Variants of an antibody Fv against ribosomal protein uL18

The target was large ribosomal subunit protein uL18 from Francisella tularensis subsp. mediasiatica.

Target sequence: MDKKTARLSRSKRTRIKLRELGHTRLCVYRTPRHVYAQVISGDGSTVLVAASTVEKDVKAKCKYTGNVESAAIVGEIIADRCKEKGISQVAFDRSGYKYHGRVKALVEAAREHGLQF

Starting Fv, numbered sequentially along each chain: VH: QITLKESGPTLVKPTQTLTLTCTVSGFSVTEFSVHWIRQPPGKALEWLGVILEGGIKLYNAAFMSRLTITKDNSKNQVVLTMNNMDPVDTATYYCARRQNGIRALDYWGQGTLVTVSS VL: DIQMTQSPSSLSASVGDRVTITCKASQDIRNRLAWYQQKPGKAPKLLIYDAKTRATGVPDRFSGSGYGTDFTFTISSLQPEDIATYFCQQSRYGSYTFGQGTKLEIK

A model of the two together, with the target as the first chain:
């Protein structure tokens, strides 16, 4: 089983549980050069807010887009955009990634900026 | 009562490594981030870096090549290590807490003056 | 890096006076600005965060306003215990930058 297929299999169980509970969820994705965050409605139909290192304004604030520092900036931005939409609490969906490095930095920064998990 | 207290040497020679310990009481370092800030005599405050509640470390780019922040959750302590000290690094060093959702440092230690001279 | 320019650098005023201090950011920081009071030999004390929200226990005479790049801190009626240096701090995009401070003295 390749890494992508194993990751997707791991994430499927978490998503089924979160959808059953109807919770708004934070989903995180990463590539070697970028990190992405989406906050998705409880039924999974709508992306309520998003942020990523590919955005022009985020690139202007980051020296590199593939490190812990840039992931923390995305975490700050996703928390701010949630606050602007009245979203204060989400369930975290790590999308089958391990909770460390850039994924952890994004989530910890989001929590630092007021998003509750 | 929430308190933070900086401890460590008050005199360091150039090129030596500074190690300061922030001991906190009234909250857990697993629940709140702890920041390090310094103030050279008569000058503005400079933010050095932070260790987040889960252990992620973020540093001011100007210091990141010689700066390490670590913590010991069981002792409720945060440690600043700064290599290759220079007389321009003479400053009062503070640790401070940030509450999640408040975009400011709500509790500060009393500070410790570190003098770098031969 | 976001630079914070604070003015004036020093200020003398009488008890009861209205005092105003400004900070200007080199780029948009939205409402990510805090104000601190620092008395000689003491650590800073948080007064205002998110540009205009008073921290717990801070008297009503202290207020803040502004958004984006231009921010104002006001003491509506100066008291003798308000002798201190006041400074702003921005916290946008994972970095913290402080203004150089305003030394407030009472005539």
């Amino acid at each position: 089983m390749d890494k992508k297929t194993a990751r997707l299999s791991r994430s499927k169980r978490t998503r089924i549980k979160l959808r059953e509970l109807g919770h708004t969820r934070l989903c995180v994705y990463r590539t070697p050069r970028h990190v992405y965050a989406q906050v998705i409605s409880g039924d999974g139909s709508t992306v309520l807010v998003a942020a990523s290192t590919v955005e022009k304004d985020v690139k202007a604030k980051c020296k590199y887009t593939g490190n812990v520092e840039s992931a923390a900036i995305v975490g700050e931005i996703i928390a701010d955009r949630c606050k602007e939409k009245g979203i204060s609490q989400v369930a975290f969906d790590r999308s089958g990634y391990k909770y460390h490095g850039r994924v952890k930095a994004l989530v910890e920064a989001a929590r630092e900026h007021g998003l509750q998990f | 009562q929430i308190t933070l207290k900086e401890s460590g040497p008050t005199l360091v020679k150039p090129t030596q490594t500074l190690t300061l310990t922030c001991t906190v009481s009234g909250f857990s370092v697993t629940e709140f981030s702890v920041h390090w800030i310094r103030q050279p005599p008569g000058k503005a405050l400079e933010w050095l870096g932070v260790i987040l509640e889960g252990g992620i470390k973020l540093y001011n780019a100007a210091f990141m090549s010689r700066l390490t922040i670590t913590k010991d959750n069981s002792k409720n302590q945060v440690v600043l290590t700064m290599n290759n000290m220079d007389p321009v690094d003479t400053a009062t060093y503070y640790c401070a807490r940030r509450q999640n959702g408040i975009r400011a440092l709500d509790y500060w230690g009393q500070g410790t003056l570190v003098t770098v001279s031969s | 890096d976001i630079q914070m320019t604070q003015s004036p650098s020093s200020l003398s005023a009488s008890v009861g006076d209205r005092v105003t201090i400004t900070c200007k950011a080199s780029q948009d920081i939205r409402n990510r600005l805090a104000w601190y009071q620092q008395k000689p030999g003491k650590a800073p004390k948080l007064l205002i965060y998110d540009a205009k929200t008073r921290a717990t226990g801070v008297p009503d005479r202290f207020s803040g306003s502004g958004y984006g790049t231009d921010f104002t801190f006001t003491i509506s009626s100066l008291q003798p215990e308000d002798i201190a240096t006041y400074f702003c701090q921005q916290s946008r995009y994972g970095s913290y930058t402080f203004g150089q401070g305003t030394k407030l003295e009472i005539k």

All structures and changes in binding described here were computed predictions, and none was measured experimentally.

1. The first candidate carried VH G54R, at a CDR-H2 glycine whose backbone hydrogen-bonded to target K104 and E108. It was predicted to bind far more weakly than the starting design, which remained the current lead. No reliable complex emerged, possibly because the loop lay too close to the target helix to admit a side chain.

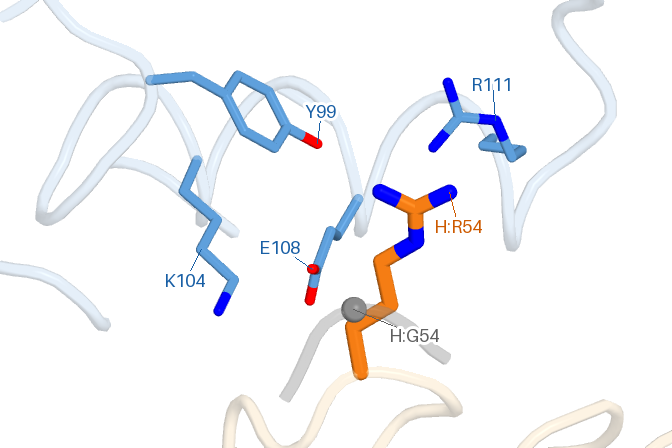
VH G54R near target Y99, K104, E108 and R111, with the old residue gray, the new one orange and target residues blue. The close-ups each come from a single predicted structure, whose polar contacts are dashed; the description keeps to bonds found in a majority of the models.

2. VH I56V shortened a CDR-H2 side chain that rested against target K104, A105 and E108. The edit was predicted to be harmless, but brought no gain and was not kept. Valine preserved the packing and the backbone hydrogen bond to target E108, suggesting that the extra methyl group was dispensable.

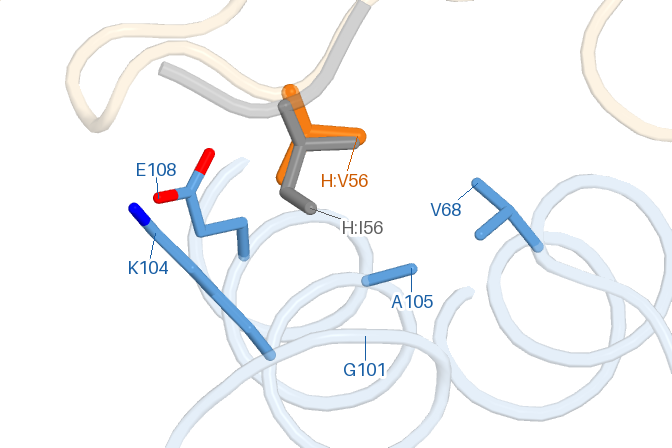
VH I56V with target K104, A105 and E108.

3. In CDR-H3, VH N100K replaced an asparagine that only grazed target R111 and E112. Predicted binding was essentially unchanged. Lysine stayed just as peripheral and formed no salt bridge with target E112.

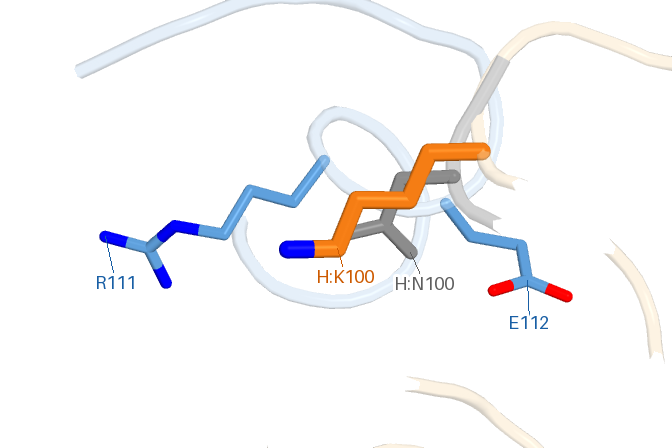
VH N100K beside target R111 and E112.

4. VL G94K added a side chain where the CDR-L3 backbone hydrogen-bonded to target E76. This was predicted to be very harmful. The Fv could no longer be placed with confidence; despite the nearby acid, lysine probably crowded the interface or disturbed a backbone shape that needed glycine.

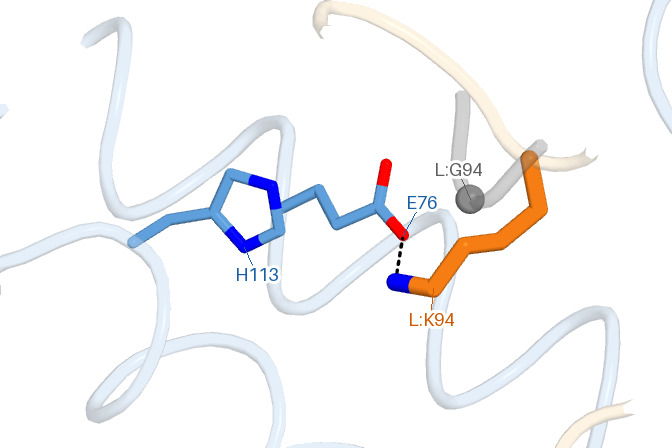
VL G94K near target E76 and H113.

5. VH E53A removed a CDR-H2 glutamate that packed against target R111 and formed a salt bridge with it. The candidate was predicted to bind about as tightly as the current lead. Alanine merely brushed target E108, but new hydrogen bonds from VH R98 and R103 to target E112 and H113 may have compensated.

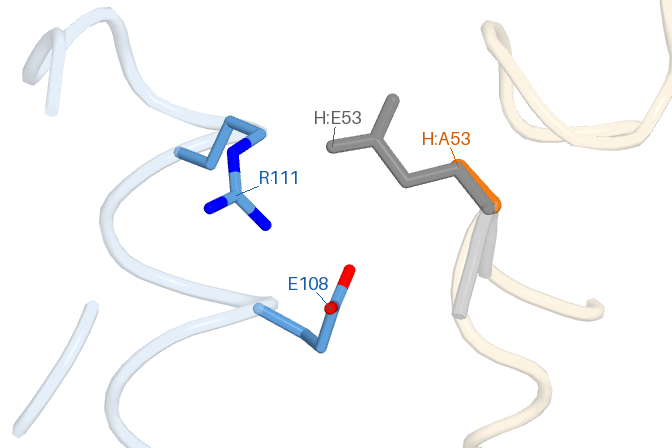
VH E53A with target E108 and R111.

6. VH L52F enlarged a CDR-H2 leucine lying against target E108. The larger residue was predicted to be harmless and was not retained. Its ring also reached target A109 and E112, so there appeared to be room here, though no reward for filling it.

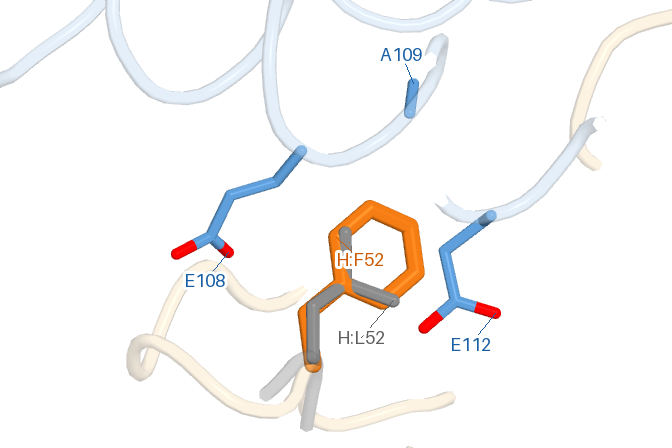
VH L52F alongside target E108, A109 and E112.

7. VH G54Y put an aromatic ring on the glycine whose backbone bonded to target K104 and E108. Far weaker binding was predicted. As with arginine, no dependable pose was found, pointing to bulk or backbone geometry rather than charge as the shared problem.

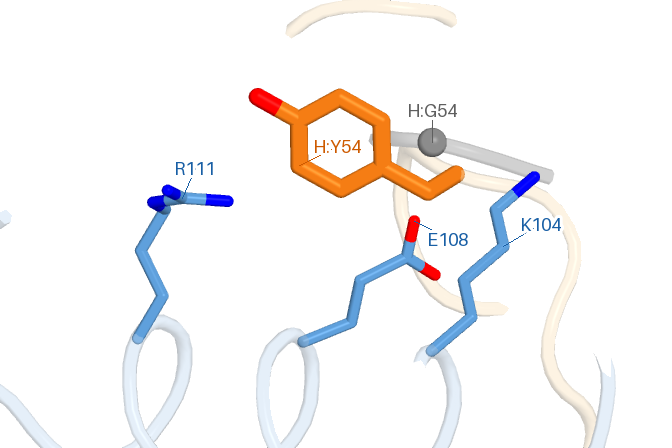
VH G54Y near target K104, E108 and R111.

8. VH N100R was combined with VL R92F in CDR-L3. The asparagine had marginal contact with target R111 and E112, as did the old VL arginine with target E76. This candidate was predicted to bind more tightly and became the current lead. VH R100 packed against target E112 and, despite their like charges, R111. VL F92 met target K61, while neighboring VL Y93 gained packing on target E76 and D80 and a hydrogen bond to the latter. Closer packing plausibly explained the gain, but neither edit was tested alone.

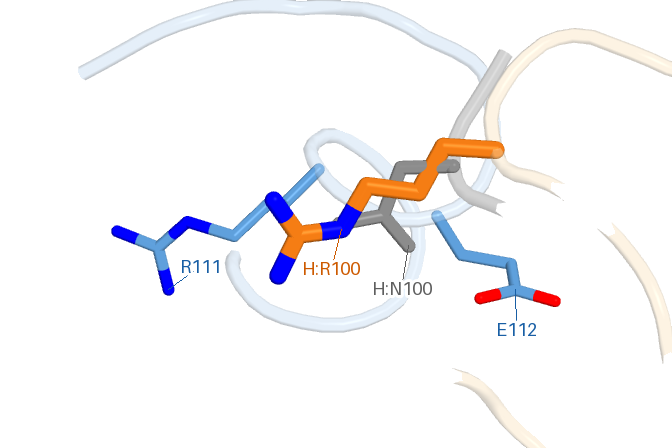
VH N100R with target R111 and E112.

9. VH E53N and VH R98K were made together. In the current lead, the glutamate sat near the like-charged target E108 and E112, while the CDR-H3 arginine formed a salt bridge with target E112 and a hydrogen bond with H113. The pair was predicted to be harmless and was not kept. Asparagine scarcely touched target E108. Lysine lost target H113 but held the salt bridge, which may have been the more important contact.

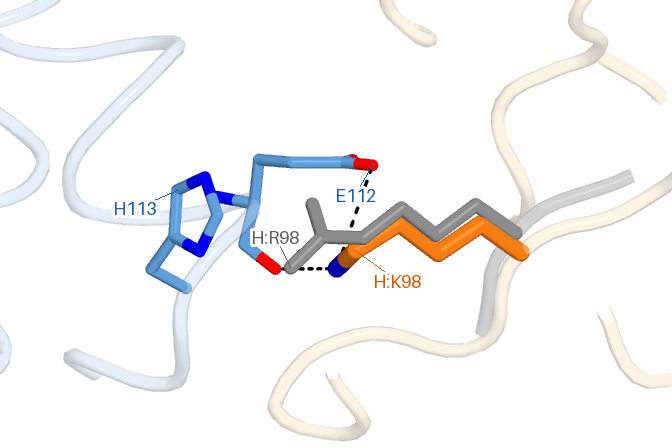
VH R98K beside target E112 and H113.

10. VL R30H replaced a CDR-L1 arginine that was ion-paired with target E84. The candidate was predicted to bind no more tightly or weakly. Histidine made no stable target contact, suggesting that this salt bridge contributed little.

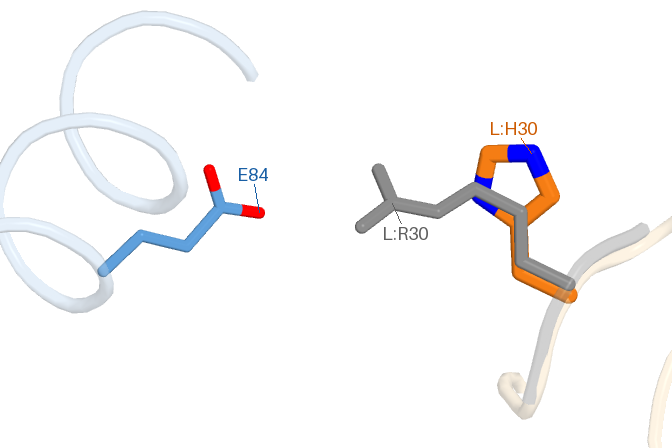
VL R30H and target E84.

11. VH G101T altered a CDR-H3 glycine joined to target E112 by a hydrogen bond between backbones. Predicted binding held level. Threonine had no lasting contact with the target, although a new backbone bond from VH G55 to target E108 may have offset the loss.

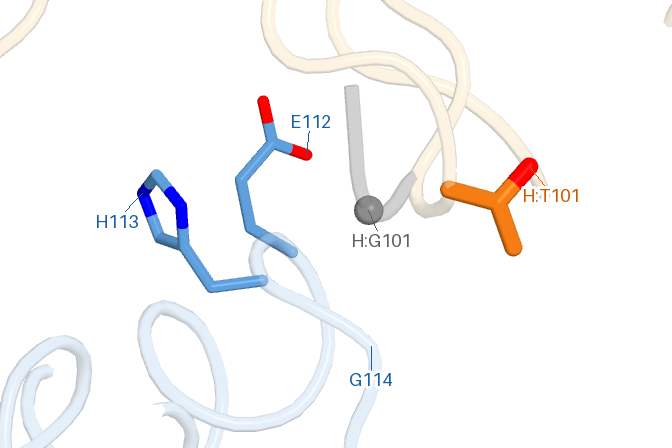
VH G101T near target E112, H113 and G114.

12. VH I56V was paired with VL Y93R. The isoleucine lay on target K104, A105 and E108; the CDR-L3 tyrosine covered target K61, E76, I77 and D80, hydrogen-bonding to the last. Together the edits were predicted to be harmless, and the current lead stood. Valine kept its packing, while arginine lay along target K61, I73 and I77 and formed salt bridges with target E76 and D80, apparently an even trade for the ring.

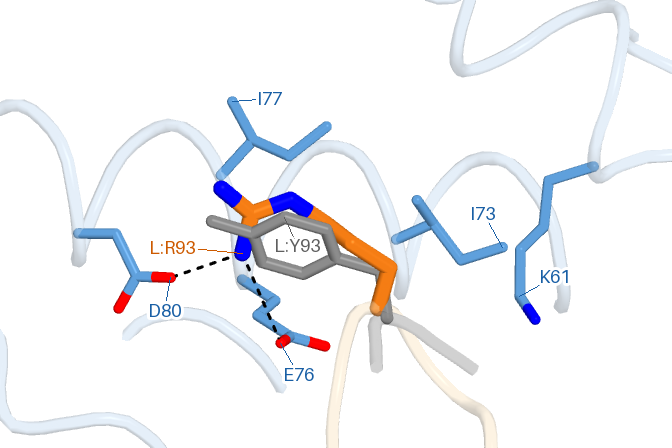
VL Y93R among target K61, I73, E76, I77 and D80.

13. VL R32Y exchanged a CDR-L1 arginine that formed a salt bridge with target D80. The edit was predicted to be helpful and was carried forward. Tyrosine hydrogen-bonded to the same aspartate. A neutral donor may have suited a spot with other binder arginines nearby, though the contacts alone did not explain the gain.

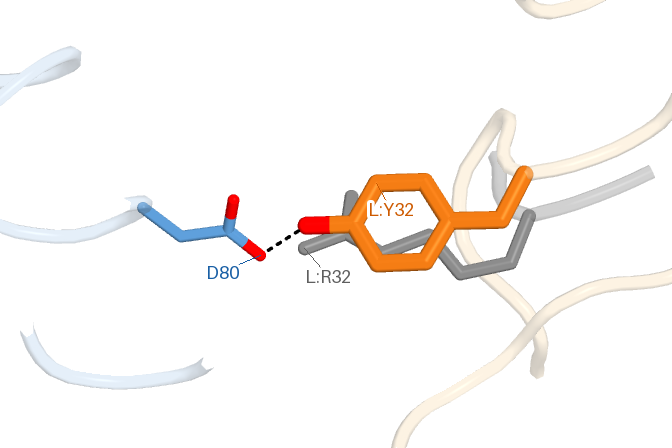
VL R32Y and target D80.

14. VH E53R and VH R100D reversed the charges of two residues packed against target R111, of which the glutamate also formed a salt bridge. The candidate was predicted to bind more weakly and was dropped. VH R53 gained a salt bridge with target E112 but sat close to target R111, and VH D100 lay against target E112. Either like-charge pairing could have been responsible.

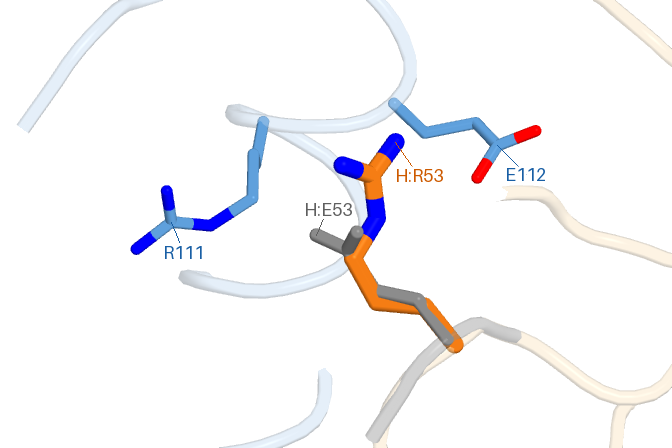
VH E53R with target R111 and E112.

15. VL Y93R was next made alone, replacing the tyrosine that spanned target K61, E76, I77 and D80. Binding was predicted to match that of the current lead, which kept its tyrosine. Arginine again formed salt bridges with target E76 and D80 and packed on I73 and I77, suggesting that either long side chain with a polar tip could serve.

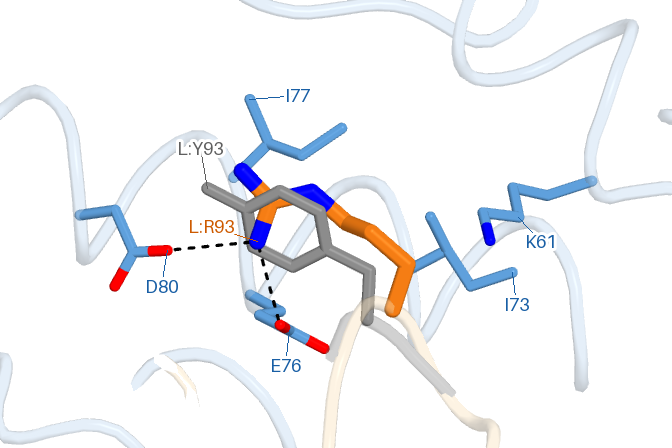
VL Y93R with target K61, I73, E76, I77 and D80.

16. VH E53D shortened the acid that packed against and ion-paired with target R111. The candidate was predicted to bind slightly more tightly and became the current lead. Aspartate kept the salt bridge, lost the packing and sat near the like-charged target E108. These contacts offered no clear reason for the small gain.

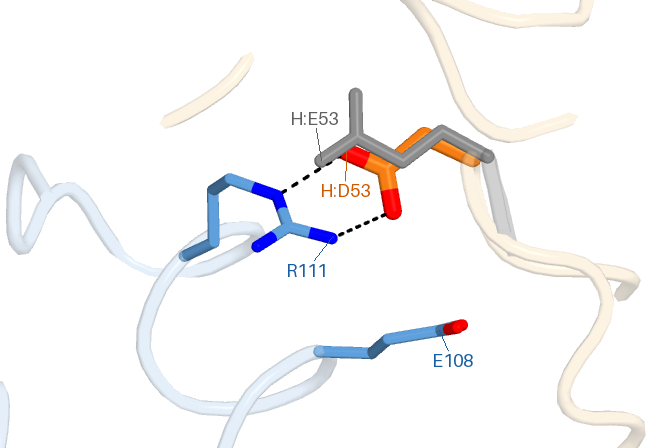
VH E53D beside target E108 and R111.

17. VL F92Y added a hydroxyl to the ring resting on target K61. It was predicted to be harmless and was not adopted. Tyrosine packed on the same lysine, and its hydroxyl apparently added nothing.

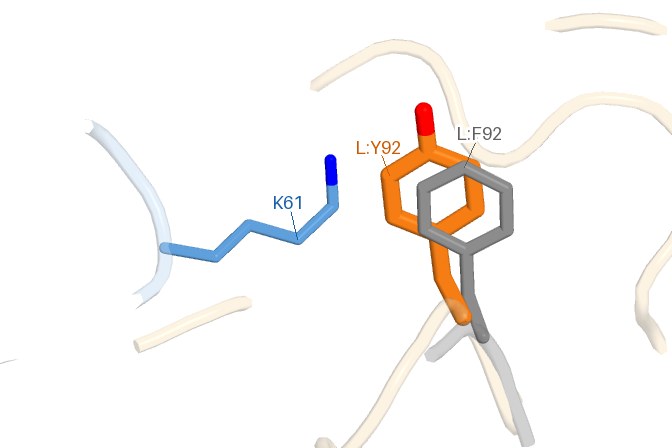
VL F92Y and target K61.

18. VL Q27D changed a CDR-L1 glutamine that had bonded to target K61 at the start but had no persistent contact in the current lead. No appreciable change in binding was predicted. Aspartate also stayed unengaged, despite a charge complementary to that lysine.

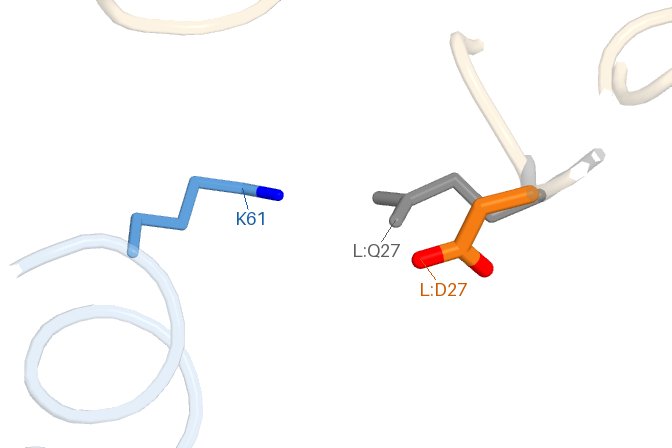
VL Q27D and target K61.

19. VH S33Y in CDR-H1 accompanied VH L58K in CDR-H2. The serine hydrogen-bonded to target E112, and the leucine packed against target E69 and A72. The combination was predicted to be very harmful. Tyrosine packed on target E112 without the hydrogen bond, and lysine turned to salt bridges with target E76 and E112. VH L52, D53 and G54 lost contacts with target E108 or R111, suggesting that one or both edits had displaced CDR-H2.

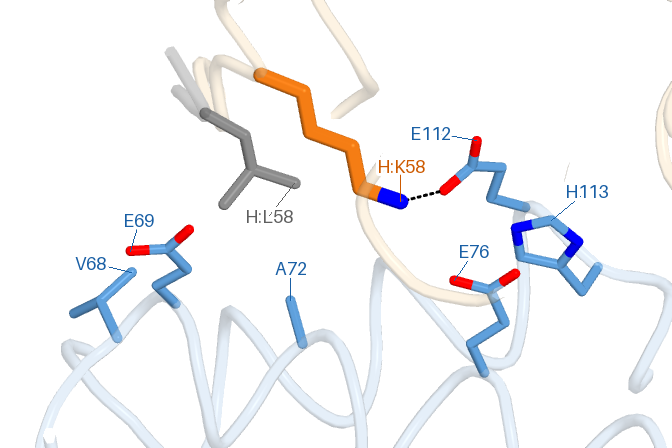
VH L58K among target E69, A72, E76 and E112.

Candidate 16 was the best design overall. It carried VH E53D, VH N100R, VL R32Y and VL R92F, gave a confidently modelled interface and was predicted to bind far more tightly than the start.

Final Fv: VH: QITLKESGPTLVKPTQTLTLTCTVSGFSVTEFSVHWIRQPPGKALEWLGVILDGGIKLYNAAFMSRLTITKDNSKNQVVLTMNNMDPVDTATYYCARRQRGIRALDYWGQGTLVTVSS VL: DIQMTQSPSSLSASVGDRVTITCKASQDIRNYLAWYQQKPGKAPKLLIYDAKTRATGVPDRFSGSGYGTDFTFTISSLQPEDIATYFCQQSFYGSYTFGQGTKLEIK

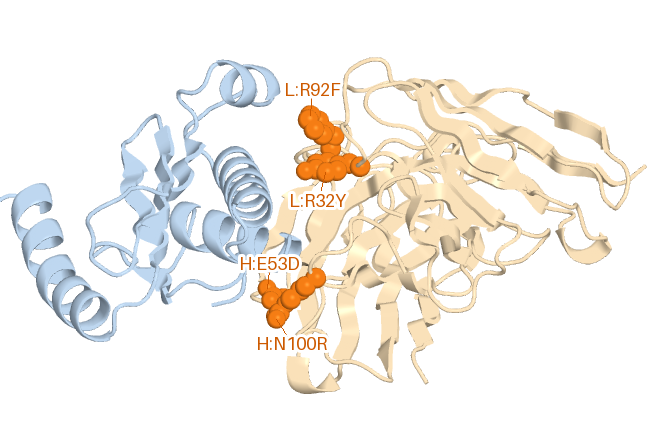
The final complex, with the target pale blue, the Fv pale orange and side chains that differ from the start as orange spheres.

The predictions favored a binder that engaged two largely helical, acid-rich stretches of the target. Along target K104 to H113, they favored glycine at VH 54, hydrophobic side chains at VH 52 and 56, and a positive charge at VH 98 facing target E112. Aspartate at VH 53 had a slight edge opposite target R111, although neutral residues were tolerated. Serine at VH 33 and leucine at VH 58 were best left in place, with the caveat that they were only changed together.

Along target E69 to E84, the predictions favored glycine at VL 94, tyrosine over arginine at VL 32, and either of those two at VL 93, while VH R103 paired with target E76 and D80. An aromatic ring at VL 92, against target K61, was favored jointly with arginine at VH 100. The changes to avoid were large side chains at VH 54 or VL 94, the combined charge reversal at VH 53 and 100, and VH S33Y with VH L58K. Extra salt bridges did not by themselves ensure tighter predicted binding.